The target was a bacterial membrane-bound metal-dependent hydrolase.

Target sequence: MASAFSHAFVALTLDKITAHRAMRWPVLLTGAVCSIVPDLDVIGFAFGIQYGGLWGHRGMTHSLFFAGLLSAVLVALSYRQESRATKAGIGLYLFFCTASHGVLDAMTDGGLGIAFFSPFDLTRYFFPFRPVAVSPIGIGQFFSLDALRILTSEITWIWIPSIGLLLISHILRRLRTTNSRTDCRIPGQ

Starting minibinder sequence: SYEHEIEKYAKEVEDYLKREGFSSSVRRRIARRIREALRLYKKTGSYYLAQRMFYSVIDKYVSSPKAREKVEEFFYDVLYGYQFRQLLQ

This is the structural model for those sequences.
């Protein structure tokens, strides 16, 4: 799995590159949590749930169906009072935050693949390009012999590209704001 | 214990490979390397080194996609179970 820090950073990046305009910090926190939630499935190992099973690691909780369901439930429970447009925007954001977890994990170099289409198709997938070093469960990864390999891979393939997207988004927003002020010139001049 | 889980897994792998028609010598070699890989993880904390050791034998002897996936499933069940136990301690 990629580290929880990288998943949360991607959730923050998704907020900055999307057009939705909900309450920023509470929605951002919910999105960051959603991006990490799929890895709670490792608790299943304590209950004898097998890795390759429906609820095994990288199984049901990493699916697009789970991402949609979690998003829908959170909007219905926490954002019921918002307009239909705002609920749709928040729902899409939370969906992409949750789904991004499986997408990033499908780029890792170890473990089993991601059951993107569970529960309807239990096939597990990797992307052809797998540059992200798979990391152990928990914080111990930063004290292992693999620490430098894991850190370097996440910086190279998750953090730097995300920062690049943030910069591009920032630049595009500044250009759009400048063009809007220019386009609002007084008519008849 | 981790050693108990390793031996349980090694037996399950050998039994599975027997049903798939692998020779006794190949099954024992695969099971031995898997034990070594899982013990290497305990000794070094290196997920990368354990995986390299595991795949060194799987890539050589297990060409069937179905059999490969099943043996991988068993390997990661033990490895993640150990990681989870370490997290609780």
């Amino acid at each position: 799995m990629a580290s929880a820090f990288s998943h949360a950073f991607v959730a923050l990046t998704l907020d900055k590159i999307t057009a939705h305009r909900a309450m920023r910090w509470p929605v951002l926190l919910t999105g960051a949590v959603c991006s990490i939630v799929p890895d709670l499935d490792v608790i299943g190992f304590a209950f004898g749930i097998q890795y390759g099973g429906l609820w095994g690691h990288r199984g049901m909780t990493h699916s697009l169906f789970f991402a949609g369901l979690l998003s829908a439930v959170l909007v219905a429970l926490s954002y019921r009072q918002e307009s239909r447009a705002t609920k749709a925007g928040i729902g899409l954001y939370l969906f992409f935050c949750t789904a991004s977890h499986g997408v990033l994990d499908a780029m890792t170099d170890g473990g089993l693949g991601i059951a993107f289409f569970s529960p309807f198709d239990l096939t597990r997938y990797f992307f052809p390009f797998r540059p992200v070093a798979v990391s152990p469960i928990g914080i111990g990864q930063f004290f292992s012999l693999d620490a430098l390999r894991i850190l370097t891979s996440e910086i190279t393939w998750i953090w730097i590209p995300s920062i690049g997207l943030l910069l591009i988004s920032h630049i595009l927003r500044r250009l759009r704001t400048t063009n809007s002020r220019t386009d609002c010139r007084i008519p008849g001049q | 214990s981790y050693e108990h889980e390793i031996e349980k897994y090694a037996k399950e792998v050998e039994d599975y490979l027997k049903r798939e028609g692998f020779s006794s010598s190949v099954r024992r070699r695969i099971a031995r390397r898997i034990r070594e890989a899982l013990r290497l993880y305990k000794k070094t904390g290196s997920y990368y080194l354990a995986q390299r050791m595991f795949y060194s034998v799987i890539d050589k002897y297990v060409s069937s996609p179905k059999a490969r996936e099943k043996v991988e499933e068993f390997f990661y069940d033990v490895l993640y179970g150990y990681q989870f136990r370490q997290l609780l301690q």

All structures and effects on binding described here were predicted computationally rather than measured.

## Mutant Y47W

In helix 3 of the starting binder, the first template, Y47 lay against target V134 and hydrogen-bonded through its backbone to target D146. The change Y47W was predicted to be neutral and was not retained. Tryptophan made the same contacts, suggesting that a larger ring had nothing to add.

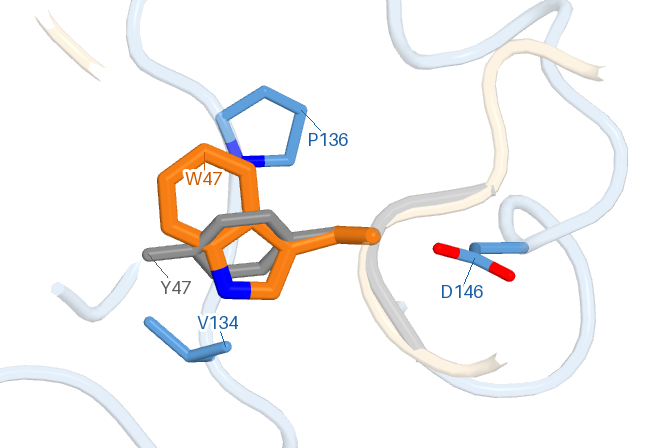
Y47W with target V134, P136 and D146, showing the old side chain in gray, the new one in orange and target residues in blue. The close-ups each come from a single predicted structure, whose polar contacts are dashed; the text follows the consensus of the predictions, so the two can differ.

## Mutant Y80W

Y80W enlarged a helix 4 residue that contacted target F45, Y51, H57 and I137. The mutant matched the template in silico and was set aside. Tryptophan kept F45, Y51 and H57 but traded I137 for G111 and V134, so this largely aromatic patch appeared to accept either ring.

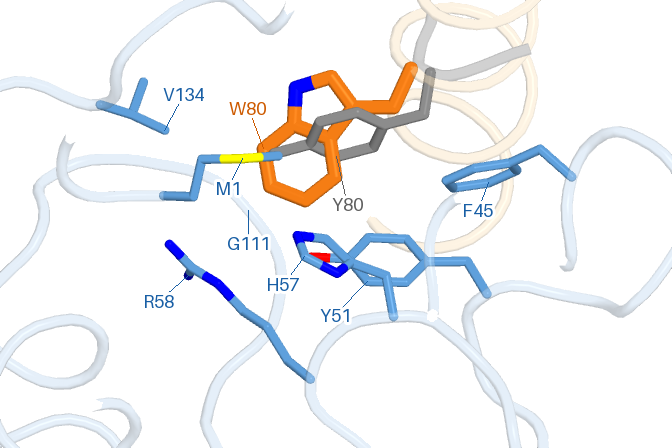
Y80W among target F45, Y51, H57, G111 and V134.

## Mutant Q51Y

Binder Q51, in helix 3, only grazed target D109, G110, G111 and V134. The prediction for Q51Y was neutral, and the template stood. The tyrosine merely brushed D109. Elsewhere, binder Y41, G45 and E72 gained contacts with target Q141, S144 and L112, respectively, while binder Y80 lost I137, apparently for no net benefit.

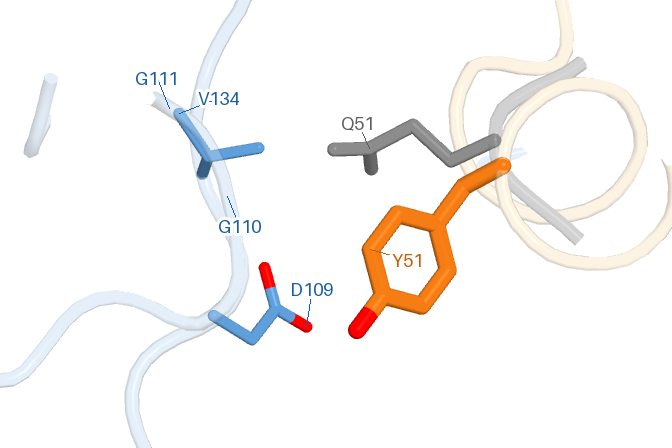
Q51Y near target D109, G110, G111 and V134.

## Mutant Y47Q

Y47Q replaced the ring resting on target V134 with a smaller, polar side chain. This mutant outperformed the starting binder in silico and became the template. Q47 kept the backbone hydrogen bond to target D146 but gave up the V134 contact. The ring thus seemed dispensable, although no new contact explained the gain.

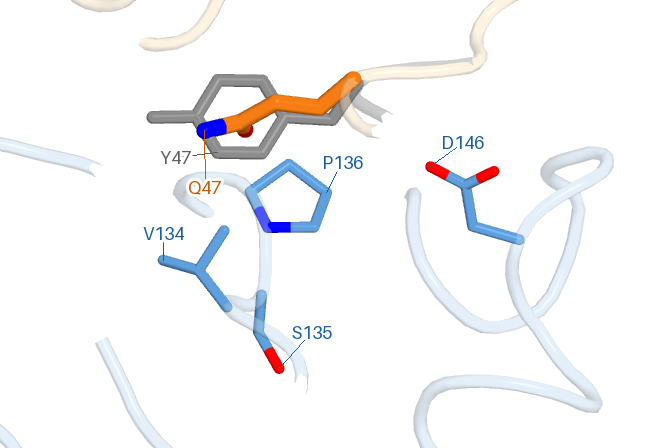
Y47Q beside target V134, S135, P136 and D146.

## Mutant L87I

L87I shifted the branch point of a helix 4 side chain in marginal contact with target I137 and G138. It was predicted to be neutral and was not kept. Isoleucine settled more closely against both residues, but this contact was perhaps too peripheral to matter.

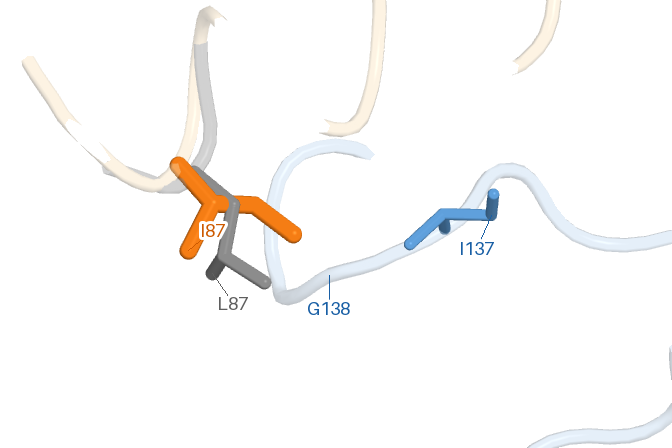
L87I next to target I137 and G138.

## Mutant Q51H

Q51H placed an imidazole where the binder's glutamine had skimmed target D109, G110, G111 and V134. The mutant was level with the template in silico, so glutamine stayed. Histidine made only a glancing contact with V134 and probably contributed little. Binder Q47 gained contact with target P136, and binder Q47 and E73 hydrogen-bonded to the target backbone at V134 and G52, without evident benefit.

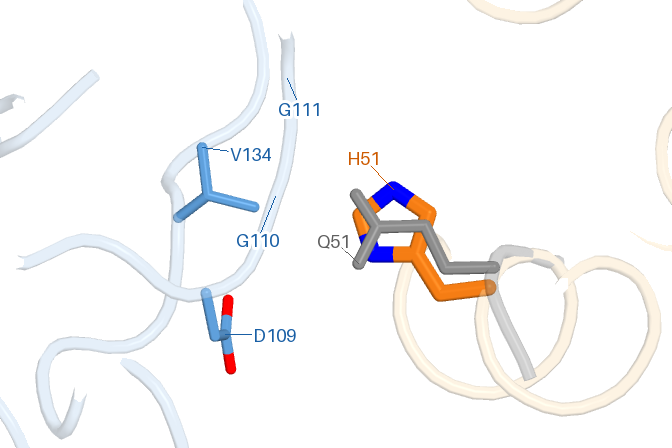
Q51H with target D109, G110, G111 and V134.

## Mutant E69K

E69K reversed the charge of a helix 4 residue that scarcely reached target L112. The predicted effect was neutral, and the change was dropped. Lysine had no persistent target contact, which may explain why charge mattered little. Binder Q47, Q51 and E72 picked up contacts, while binder S46 lost its contact with target L145.

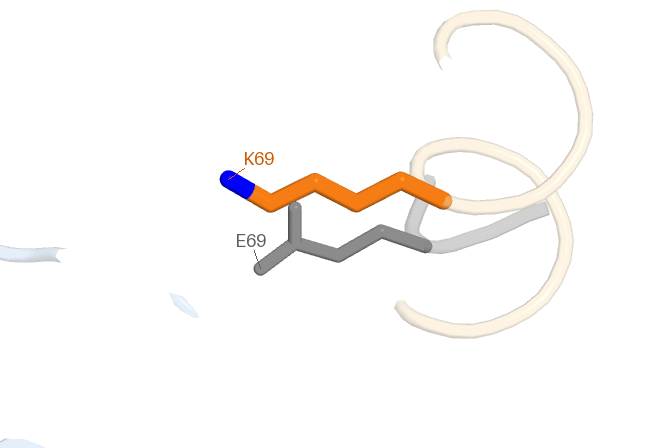
E69K, with no target residue close enough to be drawn.

## Mutant Q83Y

Binder Q83, in helix 4, rested on target P136 and hydrogen-bonded to the backbone of I137. Q83Y underperformed in silico and was not adopted. Tyrosine touched I137 and Q141 but lacked the hydrogen bond, and the binder shifted on the target. Binder Q47 took over the contacts with P136 and I137 but lost its bond to target D146, while binder S46 lost both L145 and D146. The bulky ring probably could not reproduce the fit of the amide.

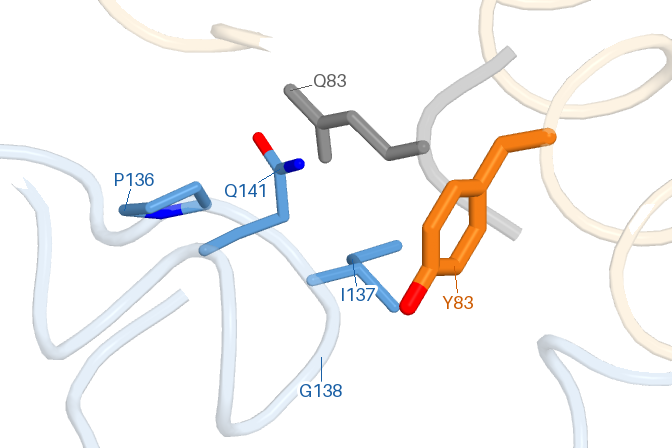
Q83Y beside target P136, I137, G138 and Q141.

## Mutant Y48F

Y48F removed the hydroxyl from a helix 3 residue that lay against target R149 and formed a backbone hydrogen bond to D146. The change was predicted to be neutral, leaving the template as it was. Phenylalanine preserved both interactions, implying that neither needed the hydroxyl.

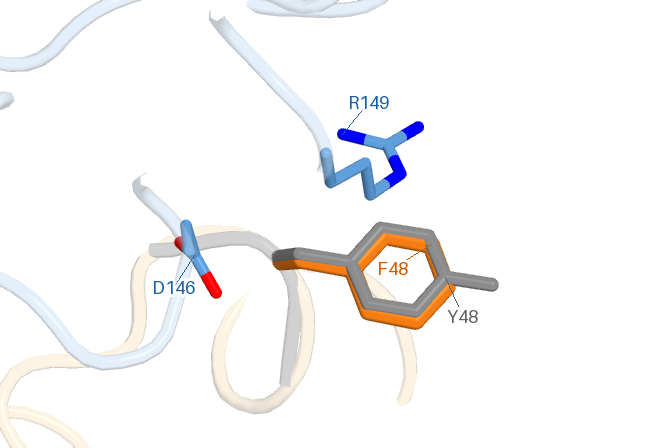
Y48F with target D146 and R149.

## Mutant V13A

V13A shortened a helix 1 side chain that had no consistent contact with the target. It was predicted to be beneficial, and the template became V13A/Y47Q. Alanine also stayed off the target, and the only contact gained was between binder D77 and target Q50. An indirect effect on the packing of the binder's helices was possible, but the contacts did not establish a cause.

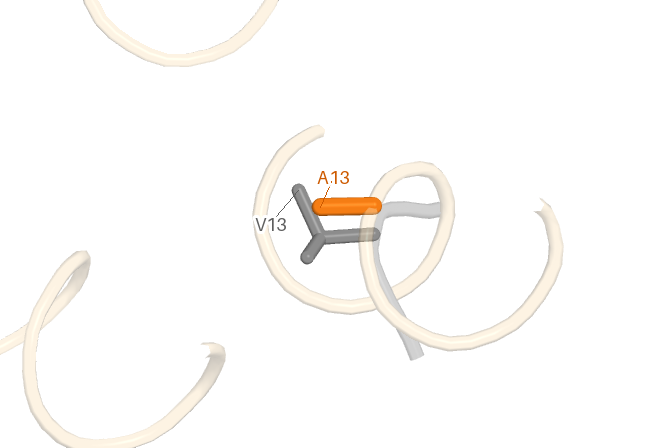
V13A, with no target residue near enough to appear.

## Mutant Y41V

In this template, binder Y41 in helix 2 hydrogen-bonded to target Q141. Y41V underperformed by a wide margin in silico and was discarded. Valine made no lasting target contact, and binder Q83 also lost its bond to the backbone of target I137. The long, polar tyrosine may therefore have supported the neighbouring interface as well as making its own bond.

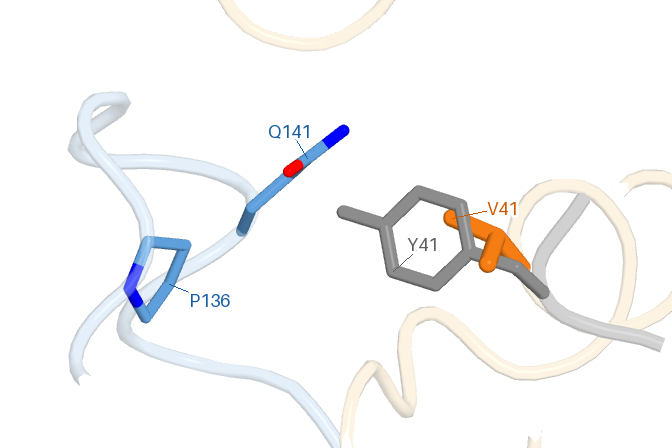
Y41V near target P136 and Q141.

## Mutant Q51E

Q51E introduced a negative charge at a binder residue that now hydrogen-bonded to the backbone of target D109. The change was predicted to be deleterious and was not retained. Glutamate bonded to the backbone of G111 instead. Binder T44 and G45 gained contacts, and E72 replaced E73 against target L112. Since uncharged tyrosine and histidine had been tolerated on earlier templates, repulsion from the acidic D109 was a plausible cause.

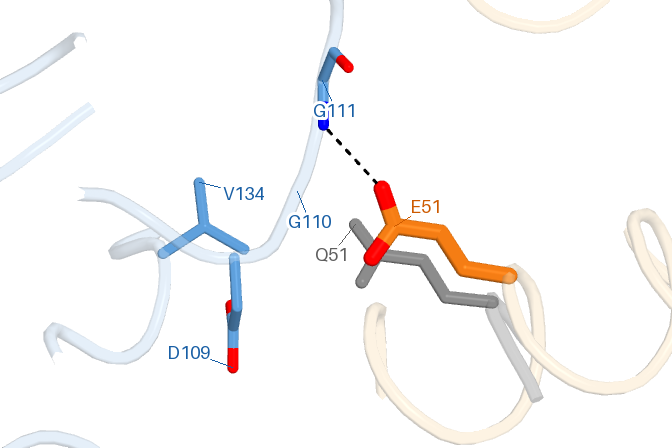
Q51E alongside target D109, G110, G111 and V134.

## Mutant Q83V

Q83V replaced the binder glutamine that by now contacted target P136, I137 and Q141 and bonded to the I137 backbone. In silico, the mutant underperformed the template, which was kept. Valine held only the nonpolar contact with I137, although binder G45 gained a backbone bond to target Q141. Together with Q83Y, this suggested that the site favoured the reach and hydrogen bonding of glutamine.

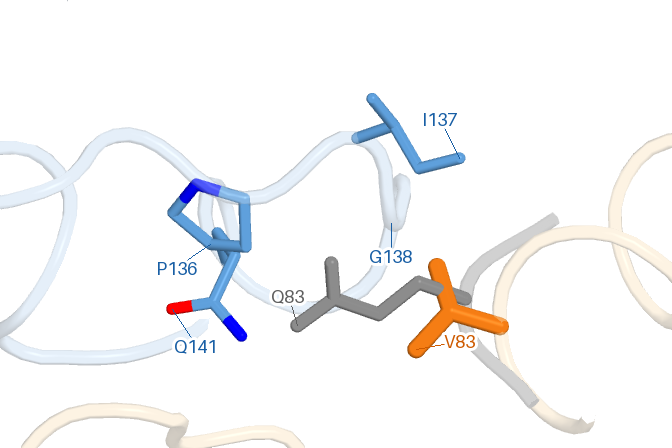
Q83V with target P136, I137, G138 and Q141.

## Mutant F84Q

Binder F84, in helix 4, covered V42, I43, F45 and A46 on a target helix. F84Q was predicted to be deleterious, so phenylalanine remained. Glutamine reached only F45 and A46, and a flexible, polar side chain was probably a poor cover for this hydrophobic surface.

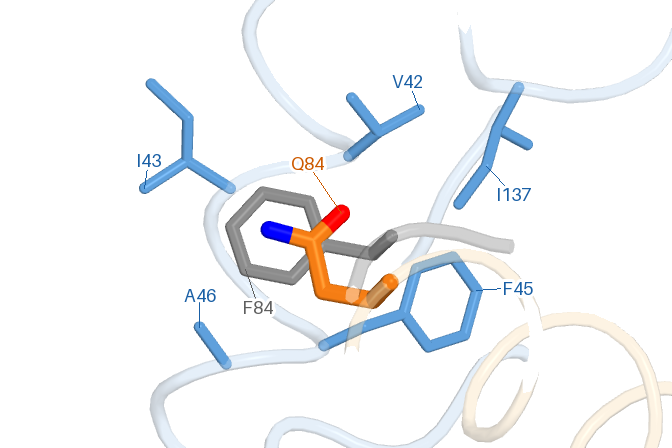
F84Q facing target V42, I43, F45, A46 and I137.

## Mutant D77P

D77P altered a helix 4 residue that contacted target Q50 and Y51 and hydrogen-bonded to the Y51 backbone. It was predicted to be strongly deleterious and was rejected. Proline touched only Y51, without the hydrogen bond, and binder S46 and E73 lost their contacts with target L145 and G52. Lacking a backbone amide hydrogen, proline probably distorted the helix that carried most of the interface.

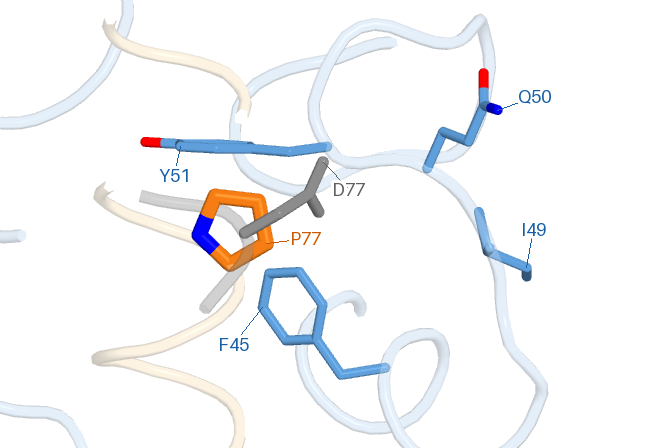
D77P beside target F45, I49, Q50 and Y51.

## Mutant G81L

G81L added a hydrophobic side chain to helix 4, where glycine had only lightly touched target F45. The mutant performed on a par with the template in silico and was not carried forward. Leucine lay against F45, but binder F84 lost its contact with that residue, so one interaction may simply have replaced another.

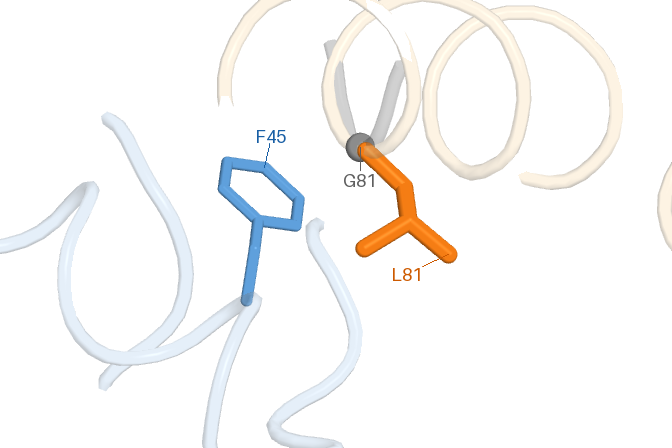
G81L next to target F45.

## Mutant D77Y

D77Y put an aromatic ring in place of the binder aspartate that contacted target Q50 and Y51 and bonded to the Y51 backbone. The mutant outperformed the template in silico and replaced it. Tyrosine gave up Q50 and the hydrogen bond but lay against target F45 and Y51, while binder E73 gained a bond to the backbone of target G52. Aromatic packing appeared to outweigh the lost polar interaction, which also suggested that the proline mutant had suffered from more than the missing bond.

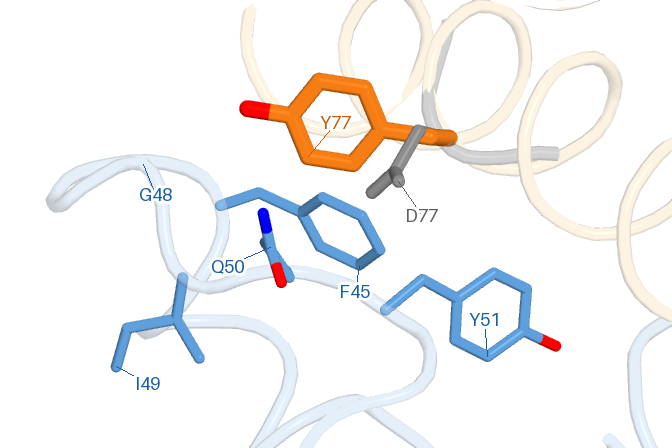
D77Y with target F45, G48, I49, Q50 and Y51.

## Mutant Y48E

Y48E placed an acid where the binder's tyrosine rested on target R149 and bonded through its backbone to D146. The change was predicted to be neutral and was not kept. Glutamate retained both interactions and formed a salt bridge with R149, but it also lay close to the negatively charged D146. The attraction and repulsion may have cancelled.

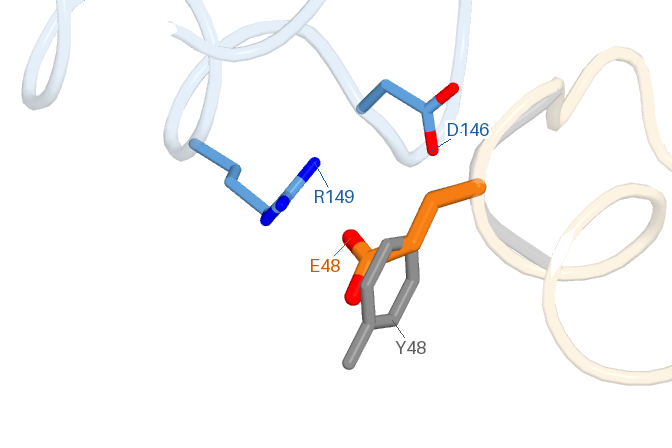
Y48E near target D146 and R149.

## Final design and target preferences

The best design of the series was V13A/Y47Q/D77Y, which far outperformed the starting binder in silico and had a confidently predicted interface.

Final sequence: SYEHEIEKYAKEAEDYLKREGFSSSVRRRIARRIREALRLYKKTGSQYLAQRMFYSVIDKYVSSPKAREKVEEFFYYVLYGYQFRQLLQ

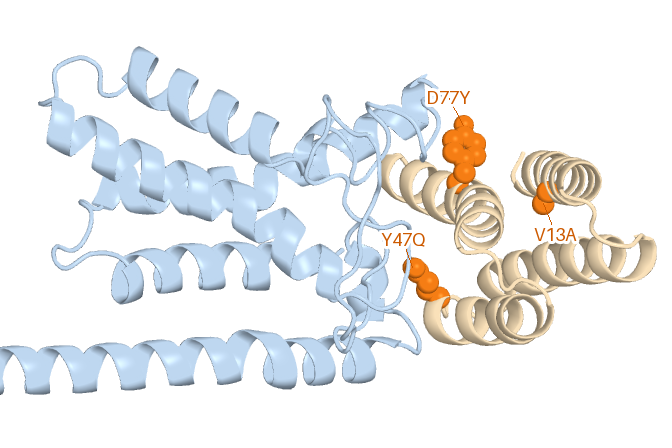
The final complex, with the target in pale blue, the binder in pale orange and side chains that differ from the start as orange spheres.

The predictions favoured an aromatic face on binder helix 4. Binder Y76, Y77 and Y80 gathered around target Y51, with Y77 and Y80 also meeting F45, while binder F84 covered target V42, I43, F45 and A46. Tyrosine was preferred to aspartate at position 77 and phenylalanine to glutamine at 84, whereas 80 accepted tyrosine or tryptophan. Binder E73, Y76 and Q83 added hydrogen bonds to the backbone of target loops. Of these, only position 83 was varied, and it favoured glutamine.

Outside helix 4, binder S46 and the backbones of residues 47 and 48 engaged target D146. Glutamine was preferred to an aromatic ring at 47, while 48 tolerated tyrosine, phenylalanine or glutamate. The predictions also favoured alanine over valine at binder position 13, for unclear reasons, and strongly favoured tyrosine over valine at 41, although neither position was among the main contacts of the final complex. The changes to avoid were thus proline at 77, valine at 41, an acid at 51 near target D109, loss of the amide at 83 and loss of the hydrophobic ring at 84.